Mutating an antibody Fv against a MarR-type protein

The starting design is an antibody Fv whose heavy and light chains sit mainly against one helix of the target, an HTH marR-type domain-containing protein.

Starting design: VH: QVQLQESGPGLVKPSETLSLTCTVSGFSYSKNSIHWVRQAPGKGLEWLGVIWSKRDTKYNTPFTSRLTISVDTSKNQFSLKLSSVTAADTAVYYCARLDSIFEPHWGQGTLVTVSS VL: EIVLTQSPDFQSVTPKEKVTITCRASQSVIKNLHWYQQKPDQSPKLLIKHASTLVSGIPSRFSGSGSGTDFTLTINSLEAEDAATYYCQQYGGYPYTFGQGTKLEIK

Target: MVANKADQALVDRWRDILALHARTQCELDRALHRHGLCASDFEVLDVLSGDSCAYRVQEISERVHLSQSALSRLIARLEKDALVERAMCPEDRRGVRVALTEKGRALHGEVLPVQRAVLTRMLEGELSPR

Structure prediction before any mutation:
Amino acid sequence: MVANKADQALVDRWRDILALHARTQCELDRALHRHGLCASDFEVLDVLSGDSCAYRVQEISERVHLSQSALSRLIARLEKDALVERAMCPEDRRGVRVALTEKGRALHGEVLPVQRAVLTRMLEGELSPR
Amino acid sequence: QVQLQESGPGLVKPSETLSLTCTVSGFSYSKNSIHWVRQAPGKGLEWLGVIWSKRDTKYNTPFTSRLTISVDTSKNQFSLKLSSVTAADTAVYYCARLDSIFEPHWGQGTLVTVSS
Amino acid sequence: EIVLTQSPDFQSVTPKEKVTITCRASQSVIKNLHWYQQKPDQSPKLLIKHASTLVSGIPSRFSGSGSGTDFTLTINSLEAEDAATYYCQQYGGYPYTFGQGTKLEIK
């Protein structure tokens, strides 16, 4: 069986993506540690800082690419730390959503430039081949 | 319905301590914060600080040595004390909720004049 | 400290005209910005929360837009009762800060 060069190039590209992701997550975890956060914690805080006042767990899961079970455990941890809470928007119809607390928003704002600096360092040359 | 009402003496002598209370109703203290903001006559709004449900506080930098914000949870009352006042501390003082999850709501304000 | 700079400081306007007030932040506040109206001897009244959400009970002639560092409050058809001072306020980080205010008067 002769190896398909196009297939090997796809597999090599995929493995490069996985390696870049792993290195970037490691650097994020290192940089965020003194703030009591890991990379996944910040991703959830970052989603919650968006356009909506609160989000359903499924909406968060789709944006951070975590299973709902993994996300639920992460949200429980953030809630224990008073960074997020179960909430209803004043204009919201029904259902329980997740929102940043005031403390969570302040921590997100403090950490945001640190997280973006790591992303810039790790991804700038890797994402723009030209 | 959330209601906030400031109260305290309208006149304070220089070098003394300004002391105000904010009485709140219509919300659970355990999930909320109370902010203090002031406005000198003819001037803009100035944020003084905040207290959260666990009595954690954050003060604006110019006030860290003079300002104390506290709460009496049994009475749903928040207190502001500003020591060593001068004429520059003459202002209308507001207590308020300022976060997007809870619609911001302001008290009516109370004028404090610092004068001999 | 995040500085909020409003423009203009003052504007004299004719009823039914469109009015635009801008607020520029010295660093990104994402959408963590409120707009208030304040009339003499009154507390600030919330008009727009979270950059663009119209508060219940506020006339639909008011709207807000923007994100990051550049925000706009628009009054599409000014009414006489809209004469007031308008403030933006950020809650993206402590200390919370306010713009210097924009005073609107009726010609």

Binder residues carry H: for the heavy chain or L: for the light chain, and target residues have no prefix. Numbering is sequential along each chain. None of these binders has been made or tested, so structures and outcomes alike are predictions.

At the start, H:Ser33, H:His35 and L:Tyr94 hydrogen-bond to the target's Glu102, and L:Tyr94 also rests on Ala106. H:Asp99 lies against the similarly charged Glu102 while forming a salt bridge with Arg105. L:Asn32 and L:Tyr91 also touch Arg105, and L:Lys31 pairs with Asp51.

1. Q: Should H:Ser33→Thr and L:Tyr91→Pro go into affinity maturation? The serine bonds to Glu102, and the tyrosine lies against Arg105. A: No; predicted binding falls sharply, and the starting design stays. The mutant has no reliable pose, so contacts cannot explain the result. Threonine's extra methyl may crowd Glu102, or proline may distort CDR-L3.

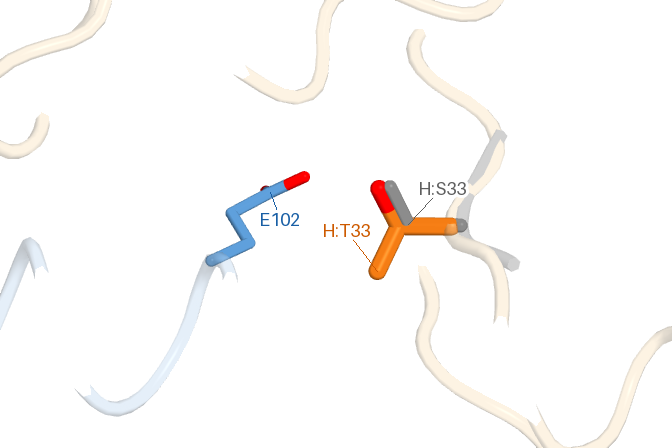
H:Ser33→Thr is laid onto the earlier pose near Glu102, with the old side chain gray, the new one orange and the target blue. The close-ups each come from a single predicted structure, whose polar contacts are dashed; the text goes by what most predictions agree on, which may be fewer bonds.

2. Q: Could H:Lys54→Asp and H:Phe102→Lys weaken the interaction? Neither original residue keeps steady contact with the target. A: Unlikely; they are predicted to strengthen it, and both are carried forward. H:Asp54 forms a salt bridge with Lys103 and H:Lys102 forms one with Glu85, although H:Asp99 loses its bridge to Arg105. Better charge matching probably helps, but neither mutation can be credited alone.

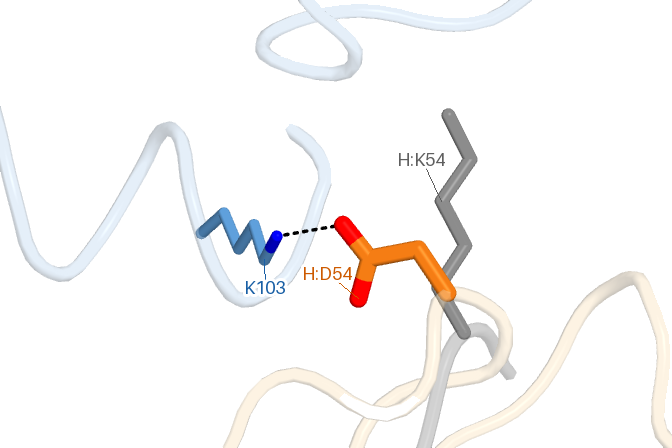
H:Lys54→Asp is shown with the target's Lys103.

3. Q: What would you expect from H:Leu98→Asp with L:Asn32→Asp? The leucine grazes Glu102, while the asparagine now rests on Arg105 and hydrogen-bonds to it. A: Expect much weaker binding than the best design so far, so neither is kept. No dependable pose emerges. An acid near Arg105 looks attractive, but the other new acid may be repelled by Glu102 or costly to bury.

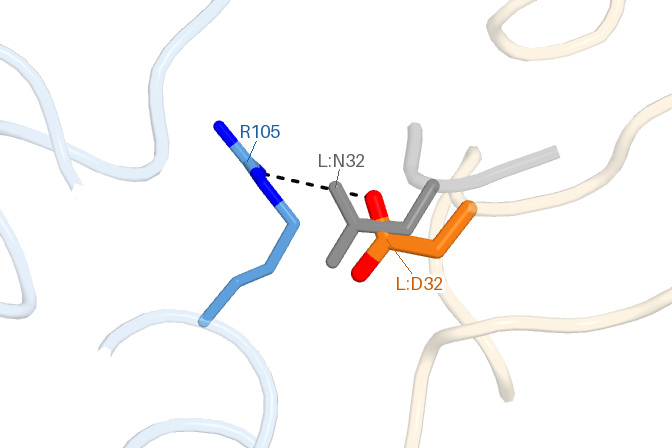
L:Asn32→Asp is shown with the target's Arg105.

4. Q: Are H:Asp99→Ser and L:Tyr94→Glu worth making? The aspartate now only brushes Glu102; the tyrosine bonds to Glu102 and lies against both it and Ala106. A: Probably not; binding is predicted to drop steeply, and the pair is set aside. The mutant cannot be placed with confidence. One possible cause is that glutamate replaces a hydrogen-bond donor with a negative charge beside Glu102.

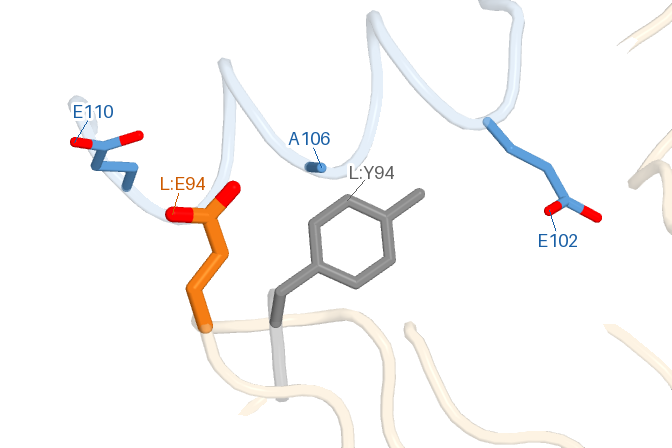
L:Tyr94→Glu is shown with the target's Glu102, Ala106 and Glu110.

5. Q: Do L:Ile30→Gly and L:Asn32→Ser give the target a stronger partner than the best design so far? The isoleucine touches Leu112, and the asparagine bonds to Arg105. A: No, a weaker one is predicted, and neither is kept. Both smaller residues lose steady contact. H:Asp54 gains contact with Ala82, but the H:Ser33 hydrogen bond, the L:Lys31 salt bridge and the packing of L:Tyr94 against Glu102 disappear. Trimming CDR-L1 seems to loosen the wider interface.

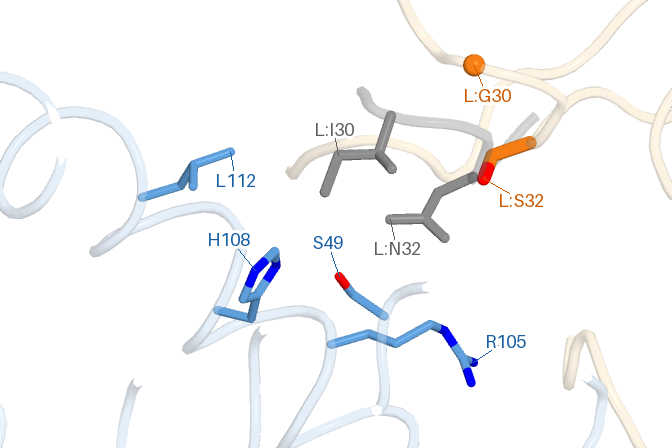
L:Ile30→Gly and L:Asn32→Ser are shown with the target's Ser49, Arg105, His108 and Leu112.

6. Q: Should L:Lys31→Asn and L:Gly93→Val go into affinity maturation? The lysine pairs with Asp51, and the glycine just reaches Ala106. A: They are optional; predicted binding is about the same, and the best design so far stays. L:Asn31 only brushes Asp51 and L:Tyr94 stops packing against Glu102, while L:Val93 settles on Gly109. The gain and losses may cancel.

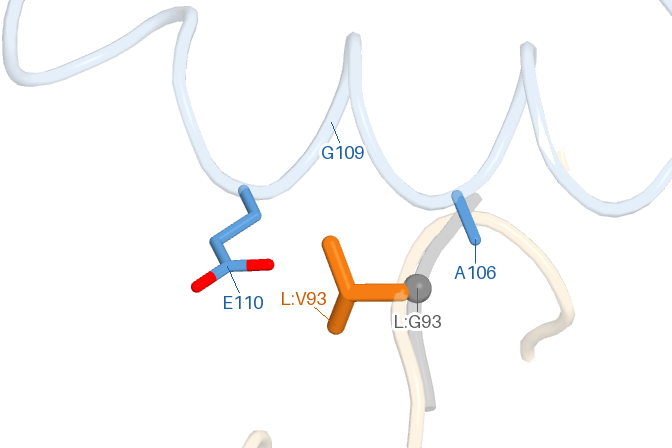
L:Gly93→Val is shown with the target's Ala106, Gly109 and Glu110.

7. Q: Could H:Ser33→His, L:Lys31→His and L:Tyr96→His weaken the interaction? The serine bonds to Glu102, the lysine pairs with Asp51, and the tyrosine grazes Glu102. A: Yes, a large loss is predicted, and all three are dropped. Without a trustworthy pose, the cause is uncertain. Histidine may be too bulky for the serine's place and, being mostly neutral, a poor substitute for lysine.

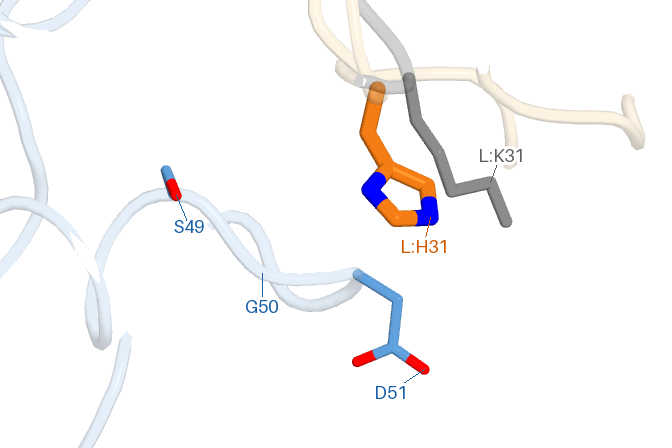
L:Lys31→His is shown with the target's Ser49, Gly50 and Asp51.

8. Q: What would you expect from H:Trp52→Phe, H:Lys102→Arg and L:Tyr94→Val? The tryptophan rests on Lys103, the lysine pairs with Glu85, and the tyrosine bonds to Glu102 and touches Ala106. A: Expect stronger binding; all three are carried forward. H:Phe52 lies against Glu102 and Lys103, H:Arg102 keeps the Glu85 bridge, and L:Val94 retains only Ala106. H:Asp54 and H:Asp56 close in on Lys103, and H:Asp54 also meets Ala82. That snugger CDR-H2 fit may outweigh the lost links from H:Ser100 to Arg105, L:Ile30 to Leu112 and the L:Lys31 salt bridge with Asp51.

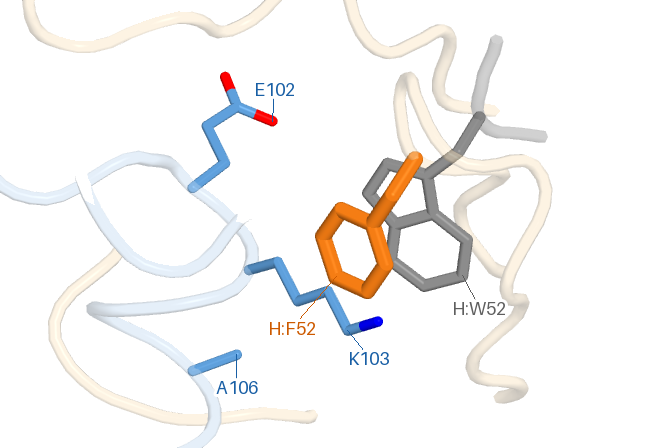
H:Trp52→Phe is shown with the target's Glu102, Lys103 and Ala106.

9. Q: Are H:Phe52→Met, H:Asp56→Pro and L:Ile30→Leu worth making? The phenylalanine covers Glu102 and Lys103, the aspartate pairs with Lys103, and the isoleucine skims Ser49 and Asp51. A: Probably not; predicted binding is far weaker, and none is kept. No convincing pose is found. Losing an aromatic ring and a salt bridge while stiffening CDR-H2 with proline could undo the fit around Lys103.

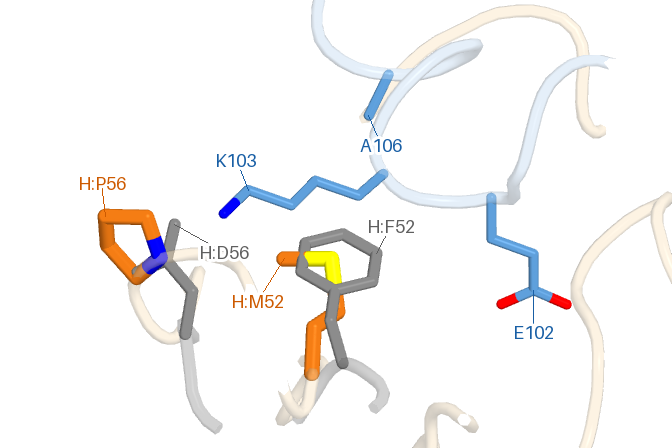
H:Phe52→Met and H:Asp56→Pro are laid onto the earlier pose near the target's Glu102, Lys103 and Ala106.

10. Q: Do H:His35→Tyr, H:Asp56→Tyr and L:Asn32→Glu give the target a stronger partner? The original residues make polar contacts with Glu102, Lys103 and Arg105, respectively. A: No, a far weaker one is predicted, so the best design so far stands. The mutant's placement is too uncertain to read contacts from. Three larger side chains may disrupt several closely fitted interactions at once.

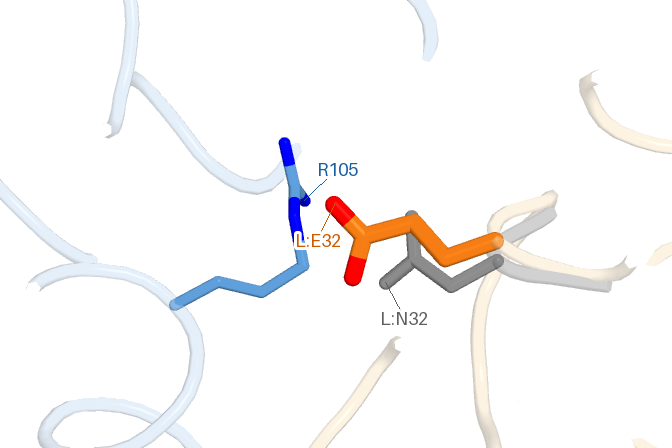
L:Asn32→Glu is laid onto the earlier pose near the target's Arg105.

11. Q: Should L:Lys31→Glu and the framework mutation L:Lys49→Phe go into affinity maturation? These lysines lightly touch Asp51 and Pro90, respectively. A: No; they are predicted to undermine binding and are left out. Neither new residue holds a steady contact, although L:Tyr96 gains a hydrogen bond to Glu102. The contacts explain little here, but reversing a charge near Asp51 may introduce repulsion.

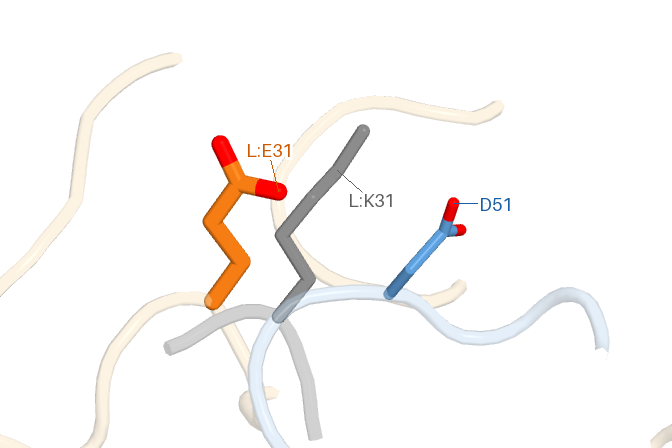
L:Lys31→Glu is shown with the target's Asp51.

12. Q: Could H:Val50→Ala and H:Arg102→Lys weaken the interaction? The valine has no steady target contact, and the arginine forms a salt bridge with Glu85. A: Yes, weaker binding is predicted, and neither is kept. H:Ala50 likewise makes no steady contact, and H:Lys102 scarcely reaches Glu85. Lysine does form this bridge in mutant 2, so its success may depend on its surroundings. The smaller alanine may also give CDR-H2 less support.

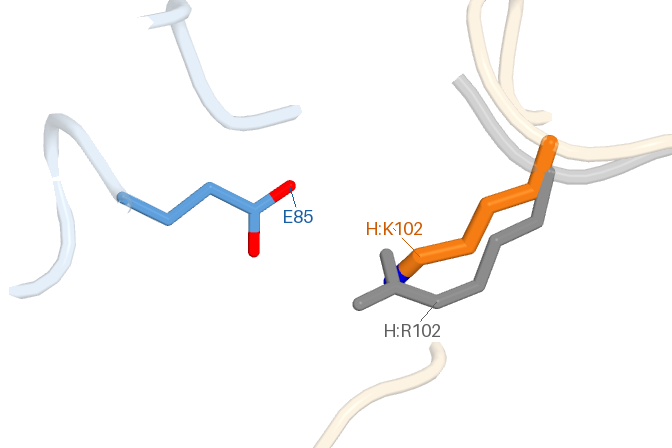
H:Arg102→Lys is shown with the target's Glu85.

13. Q: What would you expect from H:Phe52→Trp with L:Val94→Ser? The phenylalanine lies against Glu102 and Lys103, and the valine against Ala106. A: Expect stronger binding; both are carried forward. The pose shifts, and the restored H:Trp52 spans Glu102, Lys103 and Ala106. L:Ser94 hydrogen-bonds to the Ala106 backbone through both its backbone and its side chain, and also bonds to Glu110. L:Gln27 gains a bond to the Gly109 backbone, and L:Tyr96 one to Glu102. This network may more than repay the loss of the Glu85 bridge, the L:Asn32 bond to Arg105 and the packing of H:Asp54 against Lys103.

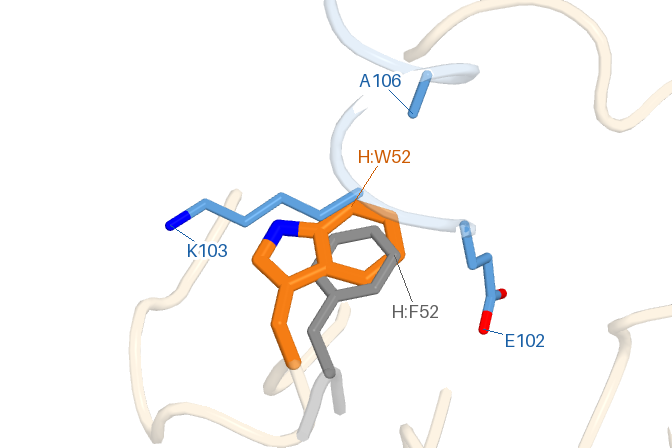
H:Phe52→Trp is shown with the target's Glu102, Lys103 and Ala106.

14. Q: Are H:Asp54→Pro and L:Ser94→Thr worth making? The aspartate touches Ala82 and pairs with Lys103, while the serine bonds to Ala106 and Glu110. A: Probably not; a large fall in binding is predicted, and neither is kept. The pose shifts, H:Pro54 has no steady contact, and L:Thr94 merely grazes Ala106. H:Asp56 stops packing against Lys103, and L:Gln27 loses its bond to Gly109. The Glu85 bridge and the L:Asn32 bond return, but apparently cannot offset losses on both chains.

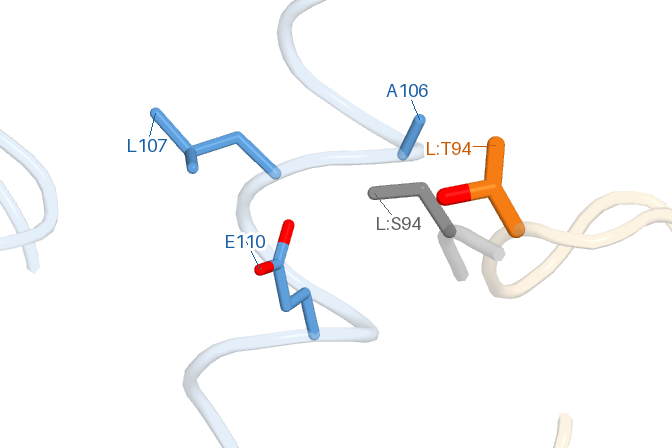
L:Ser94→Thr is shown with the target's Ala106, Leu107 and Glu110.

The best design overall is mutant 13: VH: QVQLQESGPGLVKPSETLSLTCTVSGFSYSKNSIHWVRQAPGKGLEWLGVIWSDRDTKYNTPFTSRLTISVDTSKNQFSLKLSSVTAADTAVYYCARLDSIREPHWGQGTLVTVSS VL: EIVLTQSPDFQSVTPKEKVTITCRASQSVIKNLHWYQQKPDQSPKLLIKHASTLVSGIPSRFSGSGSGTDFTLTINSLEAEDAATYYCQQYGGSPYTFGQGTKLEIK

It differs from the start by H:Lys54→Asp, H:Phe102→Arg and L:Tyr94→Ser. Its predicted binding is far better, with moderate confidence in the modelled interface.

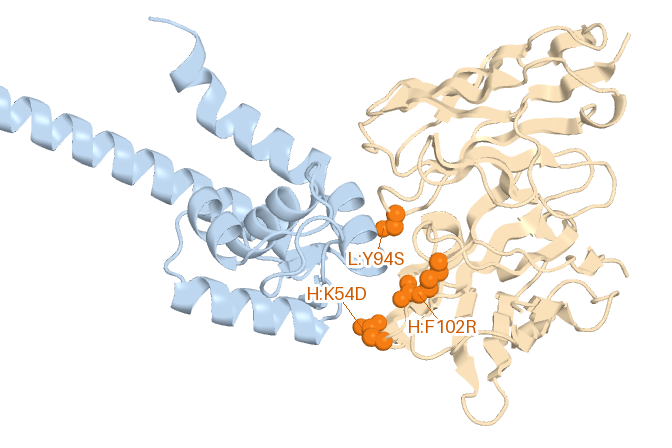
The whole final complex shows the target in pale blue and the binder in pale orange, with side chains that differ from the start as orange spheres.

The predictions favor a binder that matches the charges along the target helix from Glu102 to Glu110. Glu102 takes hydrogen bonds from H:Ser33, H:His35 and L:Tyr96, with an aromatic ring alongside at H:52. Lys103 suits the acids H:Asp54 and H:Asp56, Arg105 pairs with H:Asp99 despite nearby Glu102, and Glu110 pairs with H:Lys58. In the best design, a small hydroxyl side chain at L:94 reaches Ala106 and Glu110, while L:Gln27 bonds to Gly109 and touches Leu112, and L:Ile30 rests on Ser49. A basic residue at H:102 can reach Glu85, although the best design does without that bridge.

The predictions disfavor mutants with prolines in the contact loops, larger residues at H:33 or H:35, a trimmed CDR-L1, or new acids near Glu102 or Asp51. Because every mutant combines mutations, these are patterns across combinations, and no single substitution is judged alone.